Fitting a minibinder to a DUF4268 domain

How can a small helical protein hold a surface that is both charged and greasy? This site, on a DUF4268 domain-containing protein from Bacteroidota, mixes arginines and lysines with aromatic and aliphatic side chains. A binder has to cover the oily parts without burying charges that have no partner.

The target: MFSREEKKQLNTLFFQQFTQHMSSHKIVGGGGKNWDAYKTGIKGLYFRILTQPKVTLAIDLQFKDESIRELVYDQFCELRRLLASEWNEEPVYEKNTVYISGEPLSRISVSLDQVYFYNQEQWPEIMEWLEHKLVGLDSFWDTTGDILKDLVR

The starting binder, 93 residues long: QRRREIREEFYQIFFRMLENLANENGLDFEEEEDLEELSEYDLEELEQLAQQFEELAEEDEDDEDFVYYMIMNQLEQLVMDIIDDFIERRERQ

Folding the sequences together gives this model.
Amino acid sequence: MFSREEKKQLNTLFFQQFTQHMSSHKIVGGGGKNWDAYKTGIKGLYFRILTQPKVTLAIDLQFKDESIRELVYDQFCELRRLLASEWNEEPVYEKNTVYISGEPLSRISVSLDQVYFYNQEQWPEIMEWLEHKLVGLDSFWDTTGDILKDLVR
Amino acid sequence: QRRREIREEFYQIFFRMLENLANENGLDFEEEEDLEELSEYDLEELEQLAQQFEELAEEDEDDEDFVYYMIMNQLEQLVMDIIDDFIERRERQ
Repeated sequence: MFSREEKKQLNTLFFQQFTQHMSSHKIVGGGGKNWDAYKTGIKGLYFRILTQPKVTLAIDLQFKDESIRELVYDQFCELRRLLASEWNEEPVYEKNTVYISGEPLSRISVSLDQVYFYNQEQWPEIMEWLEHKLVGLDSFWDTTGDILKDLVR
Repeated sequence: QRRREIREEFYQIFFRMLENLANENGLDFEEEEDLEELSEYDLEELEQLAQQFEELAEEDEDDEDFVYYMIMNQLEQLVMDIIDDFIERRERQ
């Protein structure tokens, strides 16, 4: 139903509105001020907002050294109760998967079911969900980020 | 010529992403010749990302990793849109 140009325009509009939606929150765990381009402070460790096939917030581990990727993944597993508490749900843990480019990836994620990103009527629900998950993830990172930084040093 | 090599790398990443996502969706990338035909709009967007990728090689190393991550996220979205559009067209035949 949507052309590629329409999808790009909607994507741009969504994140413009989302930036405004998040304006009452201040990042405390990471660097910078941008919720949709979160700076974790660790090369190879990224927080991603994915819009398809499901709206998803993901912690992506893409360290070039596989031993470091597995070590960091295991540390996240040790911290799973804290993350589940901050997100108010149990995330999906994938130790060995691949990024779309074919690179090895470990991923920990939560998804919002039964929404469609380009349905503007659902944007209030999607933004509220992302707000909750991002603020929780930021709080998690504020508590644990130094542990992870020490681990990869 | 170093810019040409960097640009070629970017397009190789793009086609690798396209092939991988097509295969994940049950499309045979090698048998779907129309899948590799890009619209003028797609080519313009791809060229903009390629330019950003080239400029990354000229930036200070301090932010290189983060900018690379941002470019890859945008490329992934483009690839997903291409595959979704192709699937939608196939379903109408």

The binder's first helix lies against target I100 and S101, and its second meets target R4, E5 and K8. Its third runs from target K39 and Y46, past R48, to R4. Each variant is compared with the baseline, the best design so far. All structures and binding outcomes here are computer predictions, and none has been measured.

1. Does the F66T/I82M variant bind the target less or more avidly than the baseline? Far less avidly, in the prediction. Binder F66 had rested against target A37 and K39, and binder I82 against R4, but the model cannot place the variant reliably. Trading a broad ring for a small polar threonine may be costly, though the methionine could share the blame.

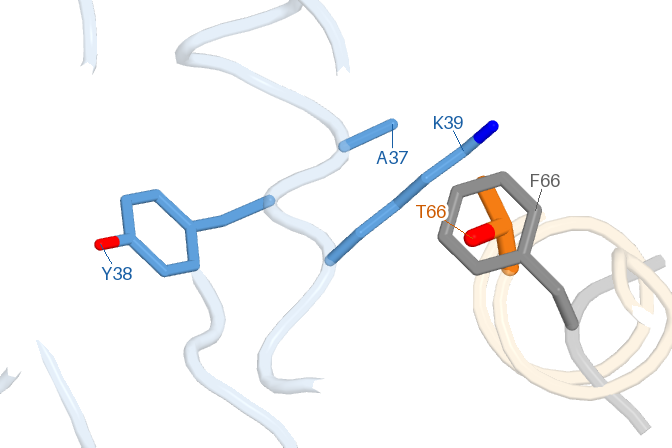
F66T beside target A37, Y38 and K39, with the old side chain gray, the new one orange and target residues blue. Each close-up shows one of several predicted models, with close polar atoms joined by dashes; a bond that most other predictions lack is treated as absent in the text.

2. Is the target bound less tightly after D42E/I82V? No, it is predicted to be bound far more tightly. Binder E42 keeps the salt bridge to target R4, and the smaller V82 still touches that arginine. Elsewhere, binder D65 gains a salt bridge to target K43, and binder F66 reaches Y38. Glutamate's extra length and valine's reduced bulk may let the helices settle better. Both swaps enter the baseline.

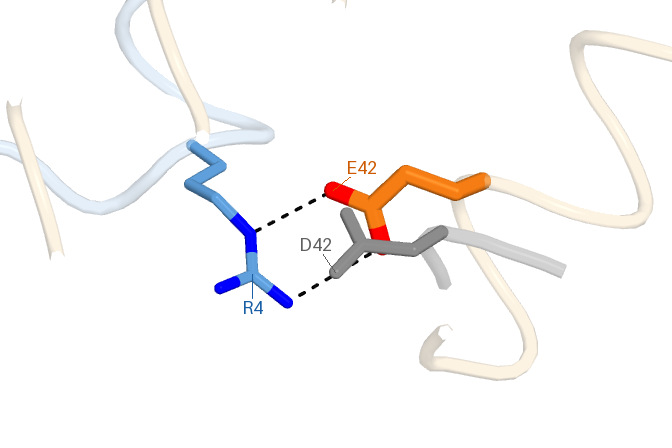
D42E beside target R4.

3. With N73R/D81I as the only difference, does binding stay the same? No, predicted binding decreases. Binder N73 had hydrogen-bonded to target R48, whereas the arginine pairs with target D36, perhaps steered away by the like charge. At binder position 81, hydrogen bonds to target Q52 and Y118 give way to nonpolar contact with R4, K7 and K8. The baseline stands.

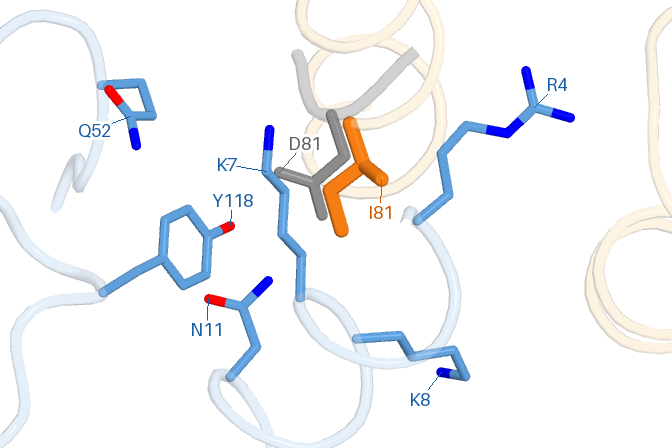
D81I among target R4, K7, K8, N11, Q52 and Y118.

4. Does the E24S/D85E version improve on the baseline? No, its computed binding is on a par. Binder position 24 has no lasting contact with the target either way. Binder E85 keeps the salt bridge to target R4, adds a hydrogen bond to its backbone and touches S3. Either acid seems to serve here, and neither swap is kept.

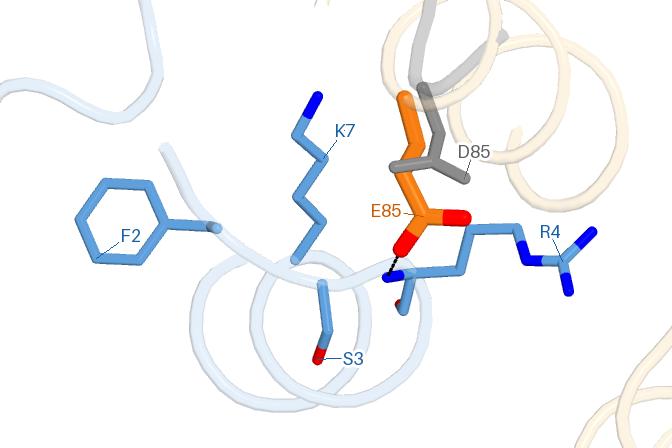
D85E near target F2, S3, R4 and K7.

5. What happens to affinity when Y41L/Y69R is introduced? Predicted affinity falls steeply, and no dependable complex emerges. Binder Y41 had leaned on target E5 and K8. Binder Y69 had lain against target Y46 and R48 while hydrogen-bonding to the backbone of F47. An arginine there gives up the ring and brings positive charge near R48, a plausible source of trouble.

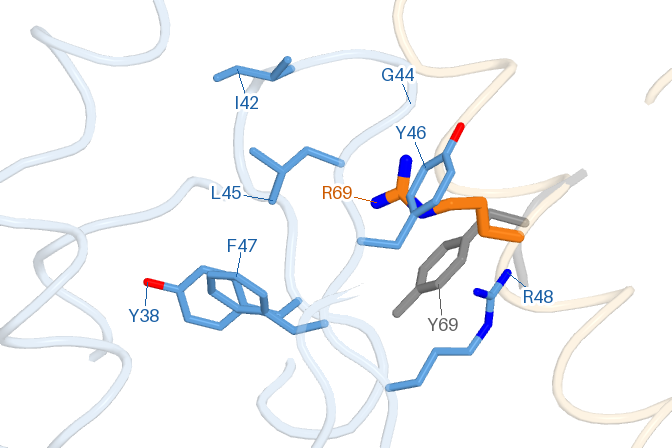
Y69R, laid onto the baseline's pose, with target Y38, I42 and G44 through R48.

6. Is L21R/E42R likely to strengthen binding? No, it is predicted to weaken it greatly, leaving the binding mode uncertain. Binder L21 had made an oily contact with target I100, which a charged side chain would suit poorly. At binder position 42, the acid that paired with target R4 becomes a like charge. Either swap could be damaging.

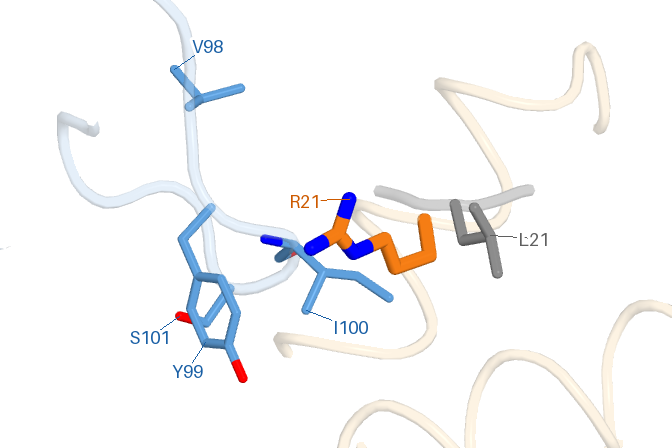
L21R, laid onto the baseline's pose, with target V98, Y99, I100 and S101.

7. Does M17I/D81I make the binder less or more avid? It is computed to be about equally avid. Binder I17 covers target I100 and S101 as methionine did, suggesting that either hydrophobic shape fits. Binder I81 again lies along target R4, K7 and K8, while the salt bridge from binder D65 to K43 disappears. The baseline is unchanged.

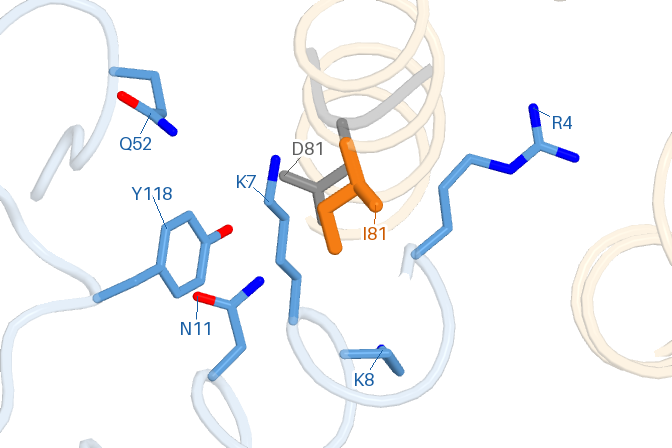
D81I with target R4, K7, K8, N11, Q52 and Y118.

8. Does E24M/M72A loosen the hold on the target? Yes, the predicted hold is much looser, with no trustworthy placement. Binder E24 had no regular partner on the target, and binder M72 only grazed Y99, so the contacts do not explain the loss. An effect on the binder's own fold is one possibility.

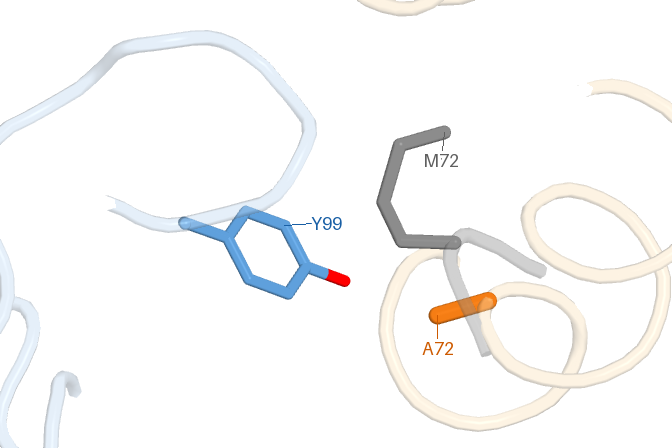
M72A beside target Y99.

9. Would binding remain the same with N20Y/E76N? No, it is expected to decrease sharply, and the model finds no convincing arrangement. Binder N20 had hydrogen-bonded to the backbone of target I100. Binder E76 had hydrogen-bonded to target Y99 and nestled against Y99 and I100. A bulky tyrosine and a shorter asparagine may disturb the same patch from both sides.

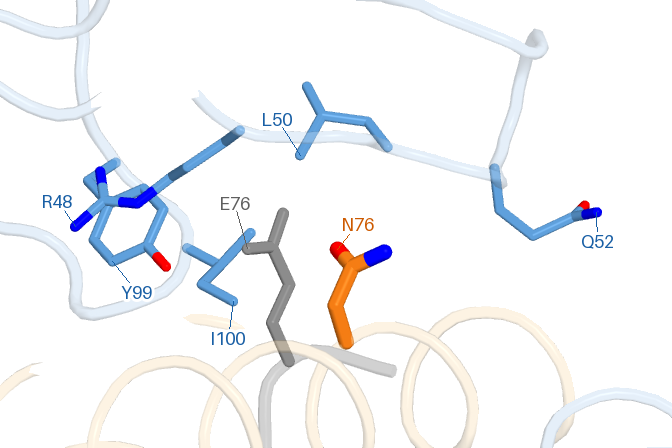
E76N near target R48, L50, Q52, Y99 and I100.

10. Has binding improved in the E76K/E88R version? No, predicted binding has declined so far that the complex is poorly defined. Lysine cannot accept a hydrogen bond from target Y99 as binder E76 could, and binder E88 had formed a salt bridge with target K7. Turning both acids into bases probably suits this positively charged site badly.

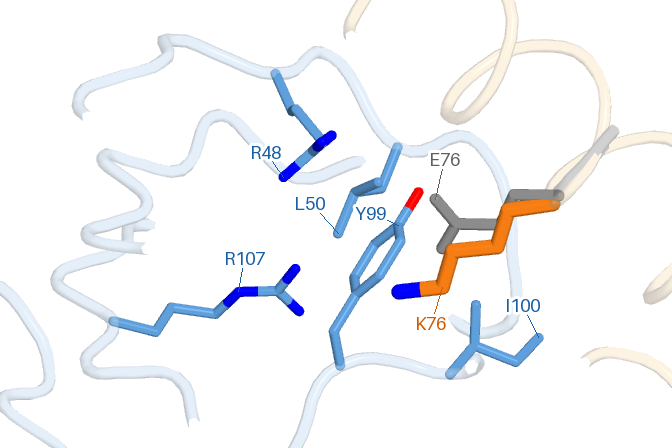
E76K, laid onto the baseline's pose, with target R48, L50, Y99, I100 and R107.

11. How does affinity respond to F66L/Q77N? Modelled affinity falls a long way. Binder L66 still touches target A37, Y38 and K39, though leucine offers less surface than a ring. Binder Q77 had touched target N11 and hydrogen-bonded to T51 and Y118, while the shorter asparagine only brushes N11 and T51. Lost reach and thinner packing may both matter.

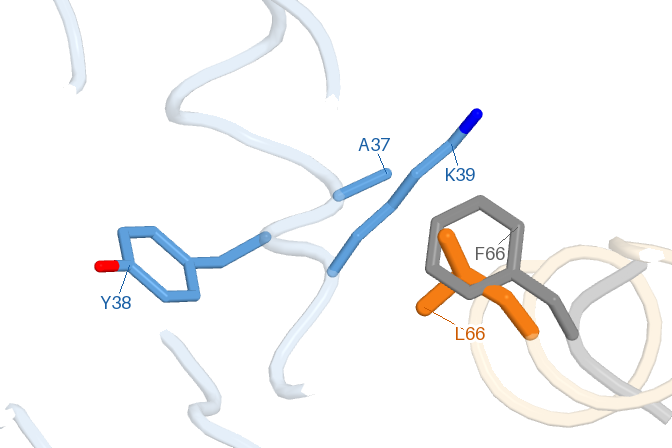
F66L against target A37, Y38 and K39.

12. Should we expect S39A/N73R to strengthen binding? No, the prediction is much weaker binding, without a settled position on the target. Binder S39, in a loop, had only skimmed target R4. Both variants carrying N73R fare poorly, which suggests that a neutral amide suits target R48 better than another arginine does.

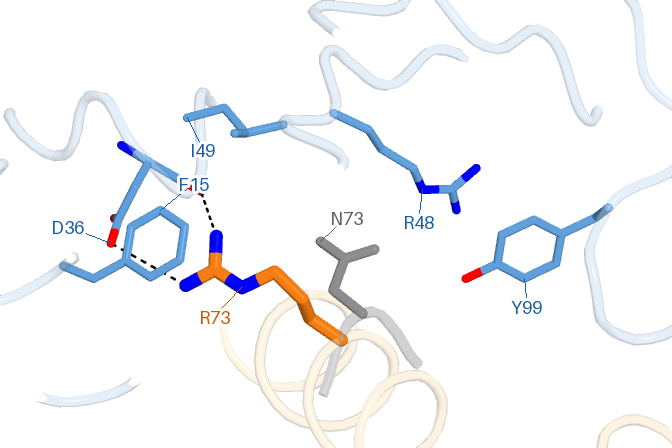
N73R among target F15, D36, R48, I49 and Y99.

13. Is the Y41E/D81I variant a less or more avid binder than the baseline? About equally avid, by the model's estimate. Binder E41 hardly reaches target E5 and K8, where the tyrosine had rested, and binder I81 takes its familiar place along R4, K7 and K8. The ring seems dispensable, at least alongside I81. Neither swap is adopted.

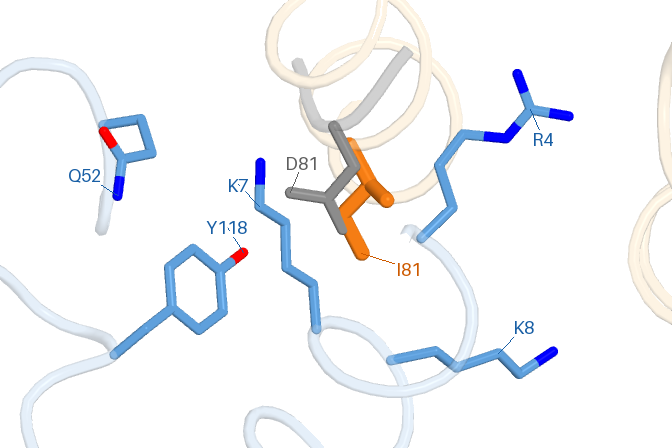
D81I beside target R4, K7, K8, Q52 and Y118.

14. Is the target held less tightly after F66W/D84W? Yes, far less tightly in the prediction. Binder W66 keeps contact with target K39 but leaves A37 and Y38, perhaps because it is too large for the spot. Binder W84 touches target Q52 and P53, giving up the aspartate's salt bridge to K7.

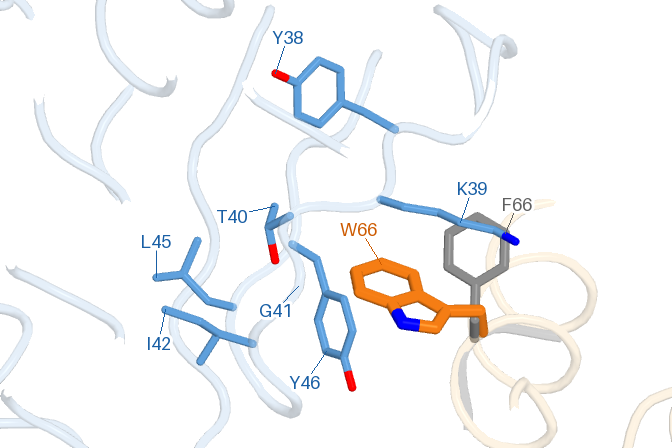
F66W with target Y38 through I42, L45 and Y46.

15. If E42D/Q77S is the only change, does binding hold? No, computed binding decreases greatly. Binder D42, the original residue, still forms a salt bridge with target R4, but the serine at binder position 77 loses touch with N11, T51 and Y118. Shortening Q77 again accompanies a large loss, although this variant also undoes part of an earlier winning pair.

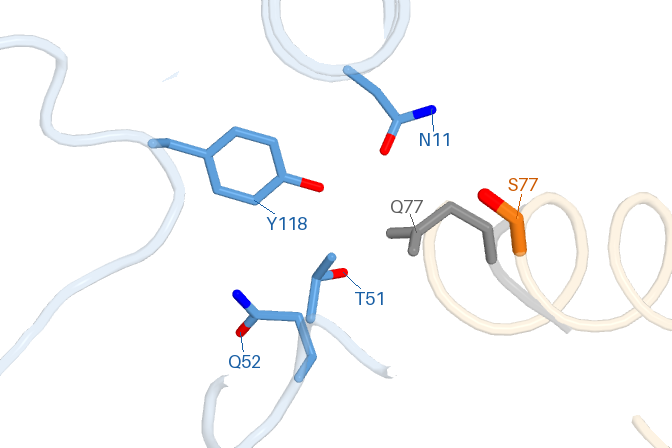
Q77S near target N11, T51, Q52 and Y118.

16. Does Y69H/E76A give improved binding? No, predicted binding declines. Binder H69 hydrogen-bonds to target Y46 and R48 but lacks the tyrosine's bond to the F47 backbone. Binder A76 touches target I100 and loses Y99, and binder N73 no longer hydrogen-bonds to R48. The new polar contacts apparently fail to make up for these losses.

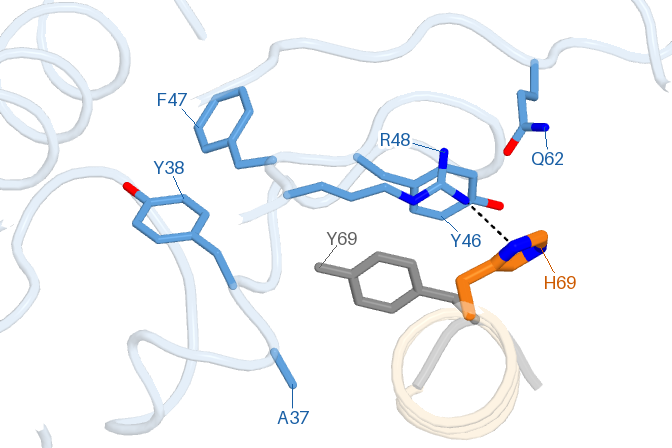
Y69H among target A37, Y38, Y46, F47, R48 and Q62.

17. What does E32T/D81I do to affinity? Predicted affinity rises, and both swaps join the baseline. Binder position 32, in a loop, stays clear of the target. Binder I81 lies along target R4, K7 and K8, whose long carbon stems can suit an isoleucine, and binder D84 gains contact with Y116. Binder Q77 loses its contacts with target N11, T51 and Y118, so these cannot be essential in every setting. D81I brought no gain with its other partners, and the contacts do not show why this pairing helps.

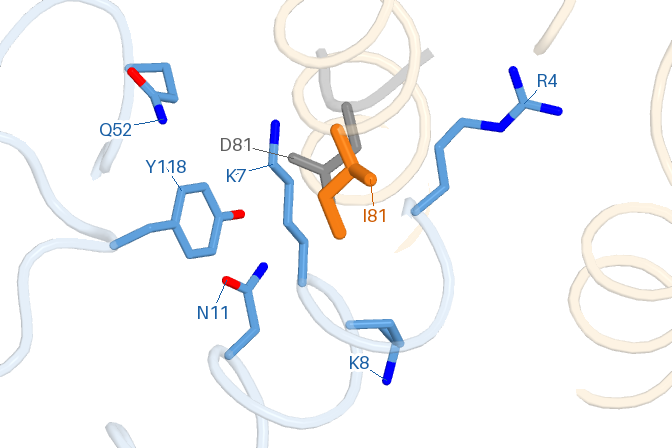
D81I surrounded by target R4, K7, K8, N11, Q52 and Y118.

18. Is Y41P/M72S likely to make binding stronger? No, the model expects it to be weaker. Binder P41 loses the tyrosine's contact with target E5 and K8, and since glutamate was tolerated here, proline's strain on the helix may matter more than the missing ring. Binder S72 hydrogen-bonds to target R48 and touches Y99, but binder Y69 slips off R48 and binder M70 off A37. The baseline stays.

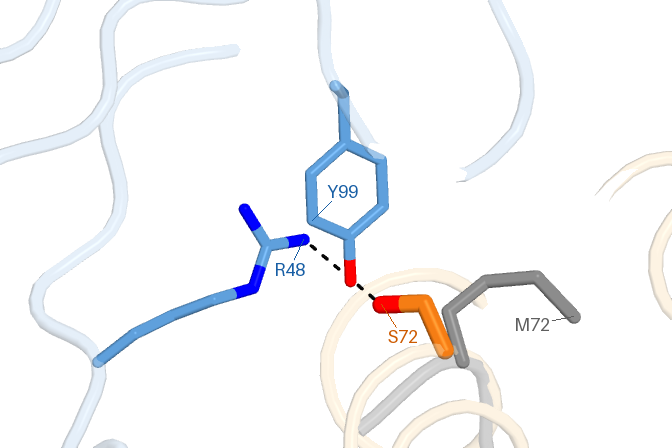
M72S beside target R48 and Y99.

The best design overall is variant 17, which carries E32T/D42E/D81I/I82V and is predicted to bind far better than the start, with a confidently modelled interface.

Its sequence: QRRREIREEFYQIFFRMLENLANENGLDFEETEDLEELSEYELEELEQLAQQFEELAEEDEDDEDFVYYMIMNQLEQLVMIVIDDFIERRERQ

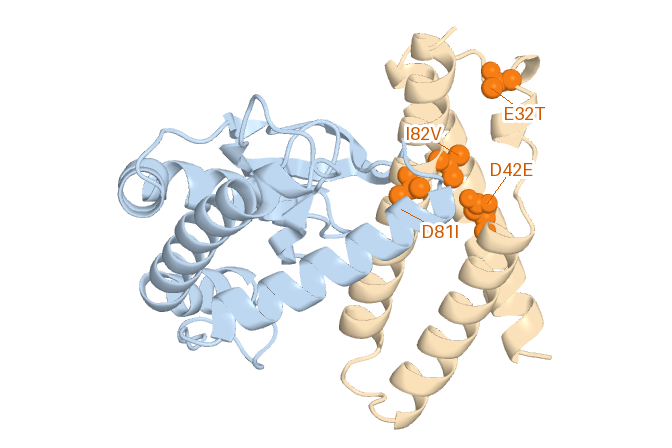
The final complex, with the target pale blue, the binder pale orange and the side chains that differ from the start as orange spheres.

What does this target want? Swaps came in pairs, so preferences at single positions are inferences. Around target R4 and K7, the predictions favor acids at binder positions 42, 84, 85 and 88, with glutamate at 42 and either acid at 85. Valine at binder 82 and isoleucine at 81 add nonpolar contact, though the value of the isoleucine depends on its company.

Along the rest of the site, they favor binder F66 against target A37, Y38 and K39, binder Y69 against Y46 and R48, and the neutral binder N73 beside R48. The patch at target Y99, I100 and S101 is best served by hydrophobic side chains at binder 17 and 21, with N20 and E76 supplying hydrogen bonds.

The predictions argue against new positive charges at binder 21, 42, 69, 73, 76 and 88, against resizing F66, and against proline at 41. Binder M72 and Q77 are also best left at full length, even though their direct contacts do not fully explain why.